# Nanobody substitutions against a DNA ligase BRCT domain

The target was the BRCT domain of DNA ligase from Ruminiclostridium cellulolyticum. Its site was a largely helical surface, with a hydrophobic patch bordered by charged side chains and loops. All structures and binding outcomes here were computed, with no experimental measurements behind them.

Target sequence: QSEQIFENLNFVITGSVEQFKNRDELKDVIEEKGGKVTGAVTSKTNYLINNDNMSNSSKNKKAKELNISIITEAQFLEWLNNGVRPE

Starting nanobody (VHH): QWQLVESGGGLVQAGGSLRLSCTASGFTVSNFVLGWYRQTAGNEREWVAFIRFGRRTEYADSVEGRFTISRDNAKNTVYLQMNSLKPEDTAVYYCAALVYAGNGGLKPAYWGQGTPVTVSS

Here is the predicted structure of the unmutated complex.
Amino acid sequence: QSEQIFENLNFVITGSVEQFKNRDELKDVIEEKGGKVTGAVTSKTNYLINNDNMSNSSKNKKAKELNISIITEAQFLEWLNNGVRPE
Amino acid sequence: QWQLVESGGGLVQAGGSLRLSCTASGFTVSNFVLGWYRQTAGNEREWVAFIRFGRRTEYADSVEGRFTISRDNAKNTVYLQMNSLKPEDTAVYYCAALVYAGNGGLKPAYWGQGTPVTVSS
Repeated sequence: QSEQIFENLNFVITGSVEQFKNRDELKDVIEEKGGKVTGAVTSKTNYLINNDNMSNSSKNKKAKELNISIITEAQFLEWLNNGVRPE
Repeated sequence: QWQLVESGGGLVQAGGSLRLSCTASGFTVSNFVLGWYRQTAGNEREWVAFIRFGRRTEYADSVEGRFTISRDNAKNTVYLQMNSLKPEDTAVYYCAALVYAGNGGLKPAYWGQGTPVTVSS
């Protein structure tokens, strides 16, 4: 299993952060595993992390428009804790 | 079999130094936050230090400036360099491999067996 499981993956974080101390910790963990965190959903975004992944928020709407996967922190933790690179 | 094995403990004079090592077998440490804890007789294990995936470190106030945690993922090993040792540092030292658990915390997934450190005056 690769240490850099998020290399070349772009994430956006929105909504509340419940599994980590705060958004900064989640951002740090993503970056420590090779990923990037940006503030806006674009065509370069691979995953939007939002615990309310069914909401009508502007970021959720943009992600749906661009066919970007919306995941929860719990789904993210499965990848992190198992050392599994997401698709 | 998964295990963590500490080494490097022993008897040392106050003001001296020791380097503890902890090597994993049966799993790779790269997917874990790594940490050191210590325990004195009759007390709960006390957190000493941890090091995250990207080598960010945190230390208990009682050891900051004197102890340095580091990791070598290629050797599957975490280290604790202990300088300026004091008698109150006397304890059994345990390494741990930790995961982010739900509800906002790090939890040990694996513990070492412990290595005793005695600091004499």

Numbering is sequential along each chain and follows no antibody scheme. Initially, binder Phe53 and Tyr100 covered the patch formed by target Phe20, Val29 and Leu80, while binder Arg52 and Arg56 formed salt bridges along an acidic helix. Each design was compared with the working design, the best so far.

## N103V

N103V pushed predicted binding neither up nor down and was not kept. In CDR3, Asn103 had only grazed target Glu18 and Gln19, and valine grazed Gln19 alone. A hydrogen bond to that glutamine passed from the backbone of binder Gly104 to Gly102, apparently an even trade.

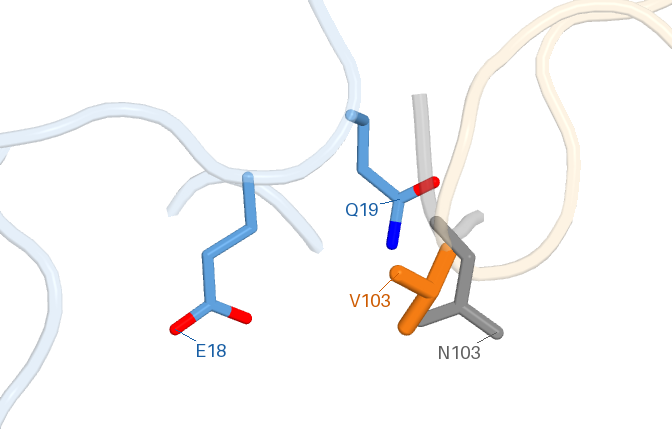
N103V near target Glu18 and Gln19, with the old side chain gray, the new one orange and target residues blue. Dashes in these pictures mark polar contacts in a single prediction; a bond that most other predictions lack is treated as absent in the text.

## F53K/G104H

Following F53K/G104H, the target was predicted to be bound less well than by the working design. Phe53 in CDR2 had rested against target Val29, Glu32, Lys33 and Leu80, and Gly104 in CDR3 had bonded to the backbone of target Gln19. The variant could not be placed reliably. Charge on the hydrophobic patch was a plausible cost, though histidine may have contributed.

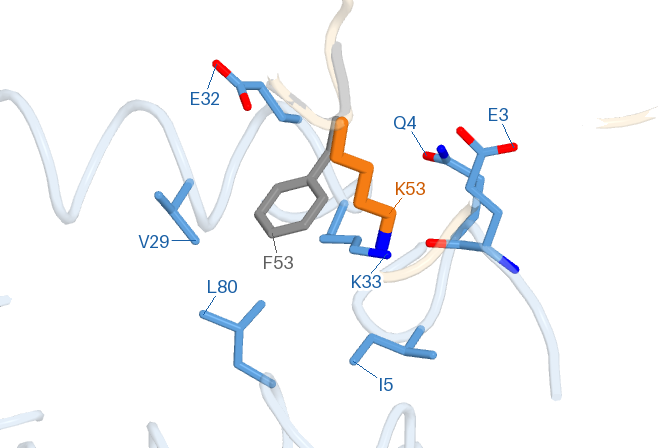
F53K overlaid on the earlier pose, near target Val29, Glu32, Lys33 and Leu80.

## F53L/Y100L

In the F53L/Y100L variant, modelled binding was weaker than in the working design. Both binder rings had covered target Val29 and Leu80, with Tyr100 in CDR3 also reaching Phe20. No dependable pose emerged, but the smaller leucines may have filled the patch less completely despite being hydrophobic.

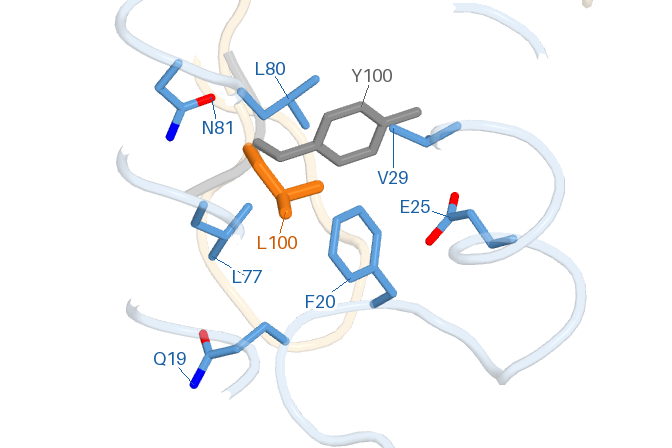
Y100L overlaid on the earlier pose, near target Phe20, Val29 and Leu80.

## G104R

Predicted affinity for G104R showed no real departure from the working design, so glycine stayed. Arginine hydrogen-bonded to the backbone of target Lys21, replacing glycine's bond to Gln19. Binder Gly102 picked up target Gln19 and binder Val99 met target Asn81, without evident net benefit.

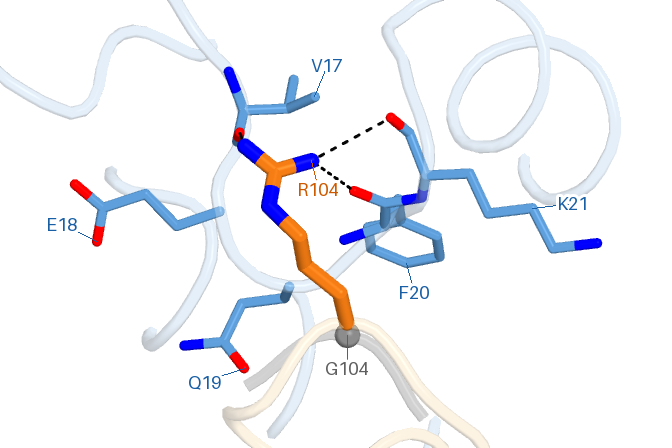
G104R beside target Glu18, Gln19 and Lys21.

## N31L

N31L pushed predicted binding downward. Asn31 in CDR1 had only brushed target Ser2, Lys33, Leu80 and Gly83, and the variant's placement was uncertain. Such faint contacts did not explain the loss, although leucine would be unable to hydrogen-bond through its side chain at this partly polar edge.

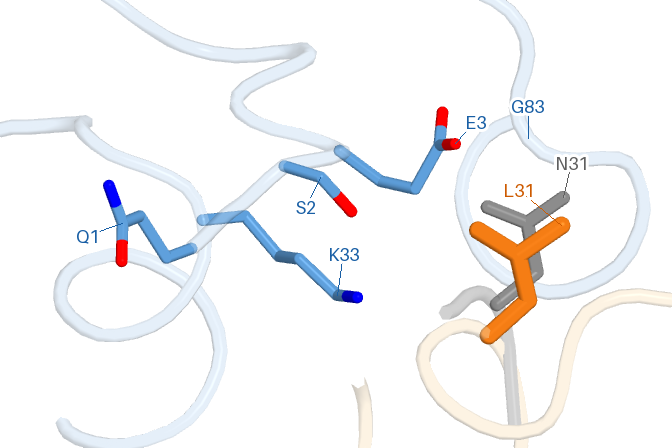
N31L near target Ser2, Lys33 and Gly83.

## N31H

Following N31H, the target was expected to be bound about as well as by the working design. Histidine hydrogen-bonded to target Lys33 and lay against Gly83, while binder Val99 gained contact with target Asn81. Set beside the leucine result, this suggested that position 31 suited polar side chains. Asparagine was retained.

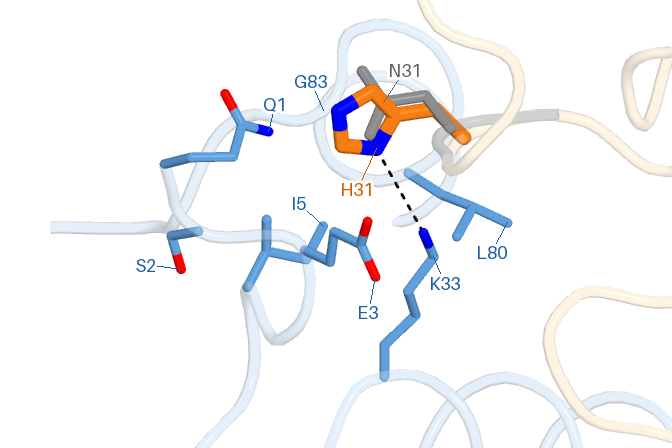
N31H near target Lys33, Leu80 and Gly83.

## V99Q/Y100F

In the V99Q/Y100F variant, computed binding was stronger, and it became the working design. Binder Val99 had scarcely reached target Asn81, whereas glutamine packed against it and bonded to its backbone. Binder Phe100 kept tyrosine's contacts with target Phe20, Val29, Leu80 and Asn81. Either the added bond or the removal of a hydroxyl from hydrophobic surroundings could have helped.

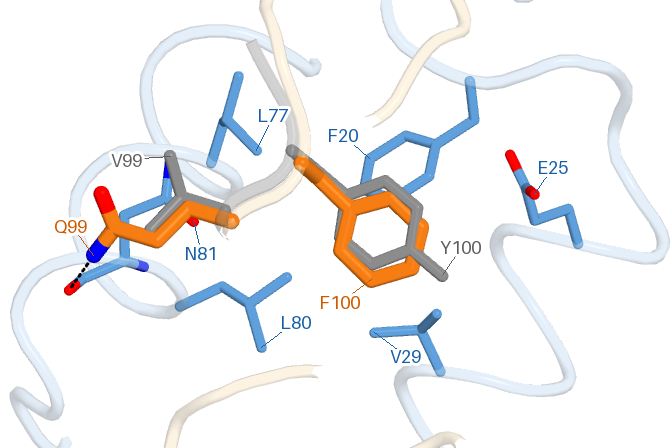
V99Q/Y100F near target Phe20, Val29, Leu80 and Asn81.

## Q99D/F100Y

Predicted affinity for Q99D/F100Y showed a steep decline from the working design, and no trustworthy pose emerged. The shorter, charged aspartate may have lost glutamine's bond to target Asn81, while tyrosine returned a hydroxyl to the ring that had covered the patch. Their effects could not be separated.

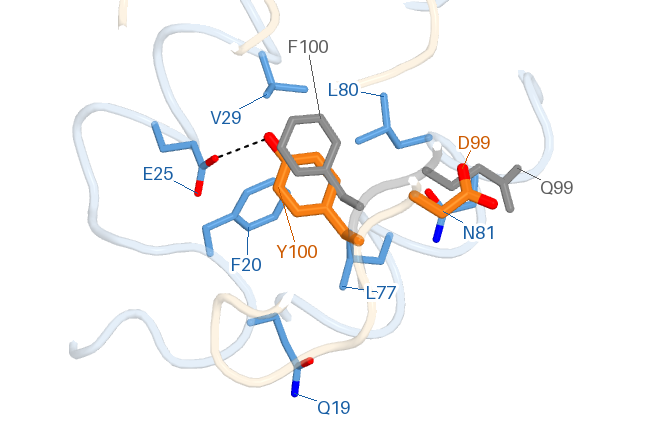
Q99D/F100Y near target Phe20, Leu80 and Asn81.

## R52H/F100W

R52H/F100W left predicted binding basically where it was, and neither substitution was kept. In CDR2, Arg52 had formed salt bridges with target Glu25, Asp28 and Glu32, whereas histidine only skimmed Glu32. Tryptophan preserved phenylalanine's contacts, reached target Leu77 and hydrogen-bonded to Glu25. The larger ring may have offset the lost charge pairs.

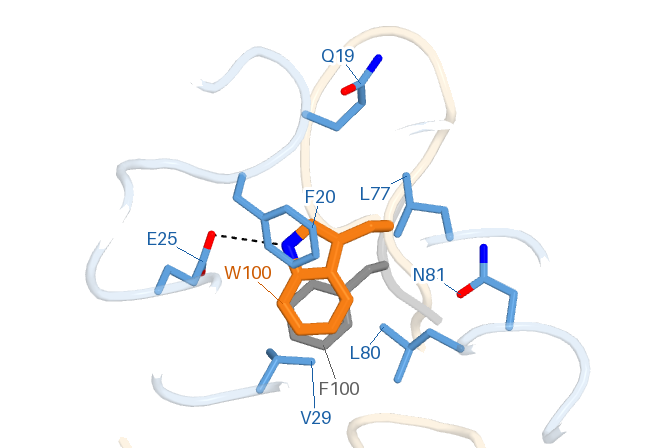
F100W among target Phe20, Glu25, Val29, Leu77 and Leu80.

## L34M

Following L34M, the target was predicted to be bound better, and the substitution joined the working design. Neither side chain at this CDR1 position made steady target contact. Elsewhere, binder Ser30 gained a hydrogen bond to target Lys33, and binder Asn31 packed against target Leu80 and bonded to its backbone. Binder Arg52 lost its salt bridges to target Asp28 and Glu32. Position 34 usually faces the nanobody core, so methionine may have acted indirectly by repositioning CDR1.

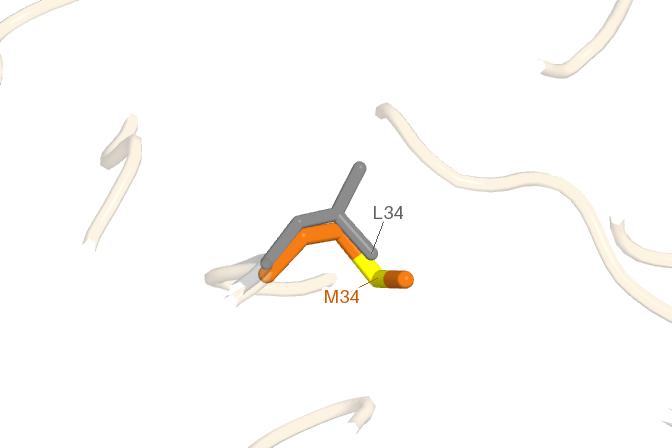
L34M with the old binder overlaid on the new pose and no target residue close enough to draw.

## R56N/Q99V

In the R56N/Q99V variant, modelled binding was stronger than in the working design, and both substitutions were carried forward. Arg56 in CDR2 gave up a salt bridge to target Asp28, which asparagine hardly reached. Binder Gln99 had by then lost steady target contact, and the restored valine only brushed target Asn81. These contacts did not account for the gain.

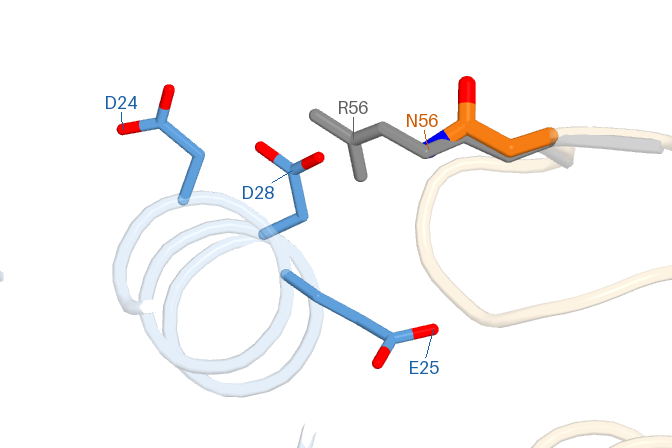
R56N near target Asp24, Glu25 and Asp28.

## F32N/F53D

Predicted affinity for F32N/F53D fell far below that of the working design. Phe32 in CDR1 had leaned on target Asn81, and binder Phe53 by then covered target Phe20, Glu25, Val29 and Leu80. The variant had no reliable placement. Losing both rings and bringing a carboxylate toward an acid-flanked hydrophobic patch were likely costs.

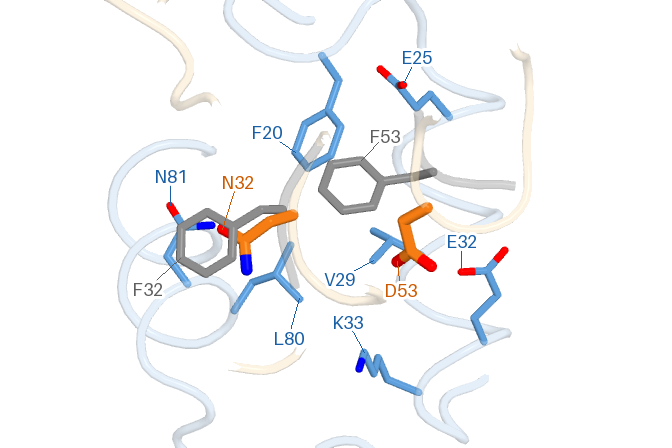
F32N/F53D overlaid on the earlier pose, near target Phe20, Glu25, Val29, Leu80 and Asn81.

## E58Q/G102H

E58Q/G102H pushed predicted binding sharply downward. Glu58 in CDR2 had formed a salt bridge with target Lys21, and the backbone of Gly102 in CDR3 had bonded to target Gln19. Neither replacement held a steady contact. Binder Arg71, in the framework, also lost its salt bridge to target Glu32, and binder Phe100 left target Phe20. New hydrogen bonds from binder Arg52 and Asn73 apparently could not compensate.

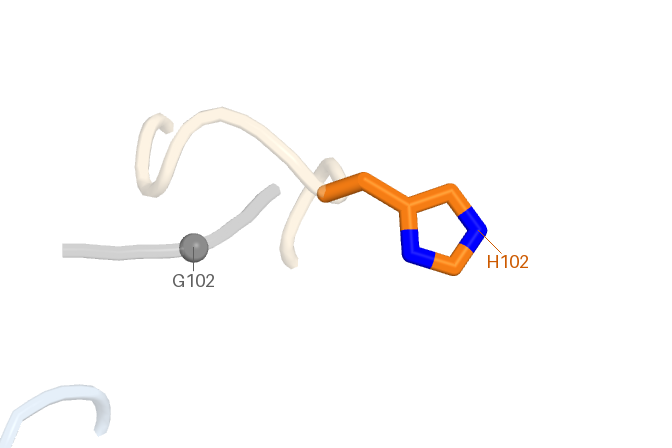
G102H with the old binder overlaid on the new pose and no target residue near enough to show.

## F32Y/F100Y

Following F32Y/F100Y, the target was expected to be bound far less well than by the working design. Binder Phe32 had contacted target Asn81, and binder Phe100 had lain against target Gln19, Phe20 and Leu77. The added hydroxyls may have been crowded or buried without partners, but no credible pose was available to check this.

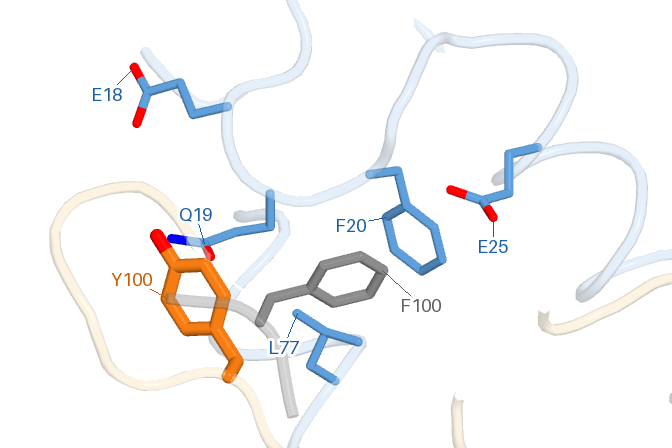
F100Y overlaid on the earlier pose, near target Gln19, Phe20 and Leu77.

## N31V/F53W

In the N31V/F53W variant, computed binding was much weaker than in the working design. Binder Asn31 had hydrogen-bonded to target Lys33 and the backbone of Leu80, which valine's side chain could not do. Tryptophan may also have been too bulky for the space that binder Phe53 filled. The pose was too uncertain to confirm either explanation.

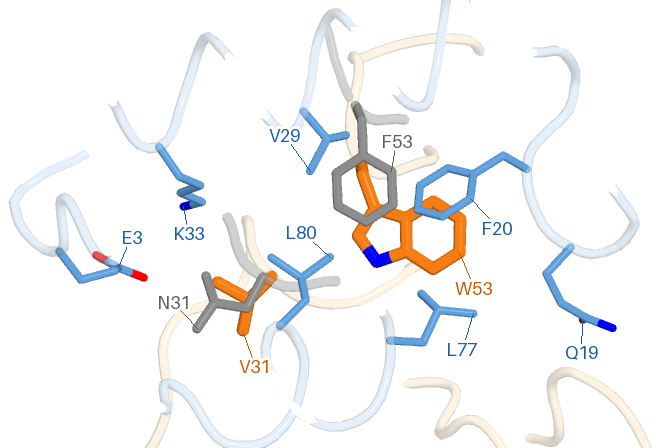
N31V/F53W near target Phe20, Val29, Lys33 and Leu80.

## N56R/G104S

Predicted affinity for N56R/G104S showed a large decline from the working design. Binder Arg56 regained its salt bridge with target Asp28 and packed against Glu25, but serine lost the backbone bond between binder Gly104 and target Glu18. Glycine's flexibility may have mattered in this pose, although G104R had been tolerated earlier. Restoring Arg56 could also have been the cost.

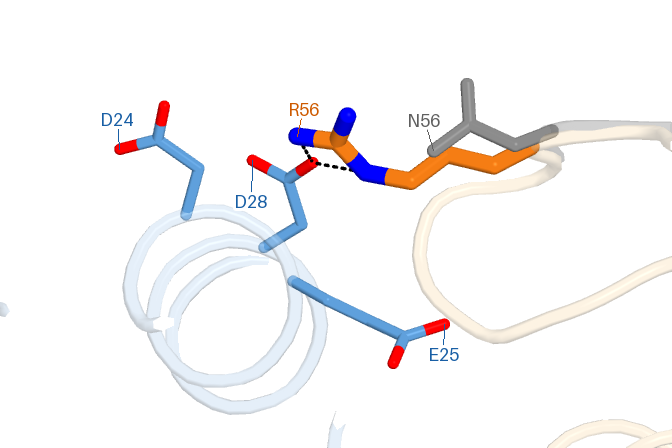
N56R near target Asp24, Glu25 and Asp28.

## The final design: L34M/R56N/Y100F

The best design was the one produced by R56N/Q99V. It differed from the start by L34M/R56N/Y100F and was predicted to bind far better, with moderate confidence in the modelled interface.

Final sequence: QWQLVESGGGLVQAGGSLRLSCTASGFTVSNFVMGWYRQTAGNEREWVAFIRFGRNTEYADSVEGRFTISRDNAKNTVYLQMNSLKPEDTAVYYCAALVFAGNGGLKPAYWGQGTPVTVSS

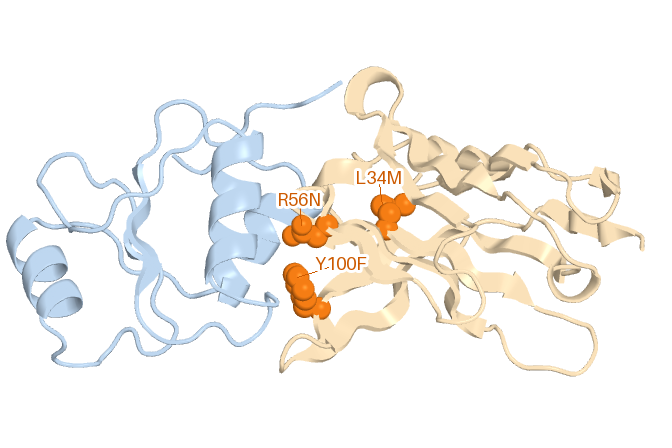
The final complex, with the target pale blue, the binder pale orange and the side chains changed from the start as orange spheres.

The predictions favored phenylalanines at binder positions 53 and 100, together covering target Phe20, Val29, Leu77 and Leu80. Tryptophan at 100 was tolerated alongside R52H. In CDR1 they favored a polar residue at 31, facing target Lys33 and Leu80, and methionine at 34, with Phe32 resting on target Asn81.

Around that center, binder Arg52, Glu58 and Arg71 paired with target Glu25, Lys21 and Glu32, respectively, and the backbone of binder residues 102 to 104 held target Glu18 and Gln19. A salt bridge from binder position 56 appeared dispensable.

The predictions disfavored aliphatic residues at binder position 31, replacement of Phe53, and leucine or a return to tyrosine at 100. In the final pose they also disfavored changes to binder Phe32, Glu58, Gly102 and Gly104. Apart from N31L, these warnings came from paired substitutions, so they apply most firmly to the pairs tried.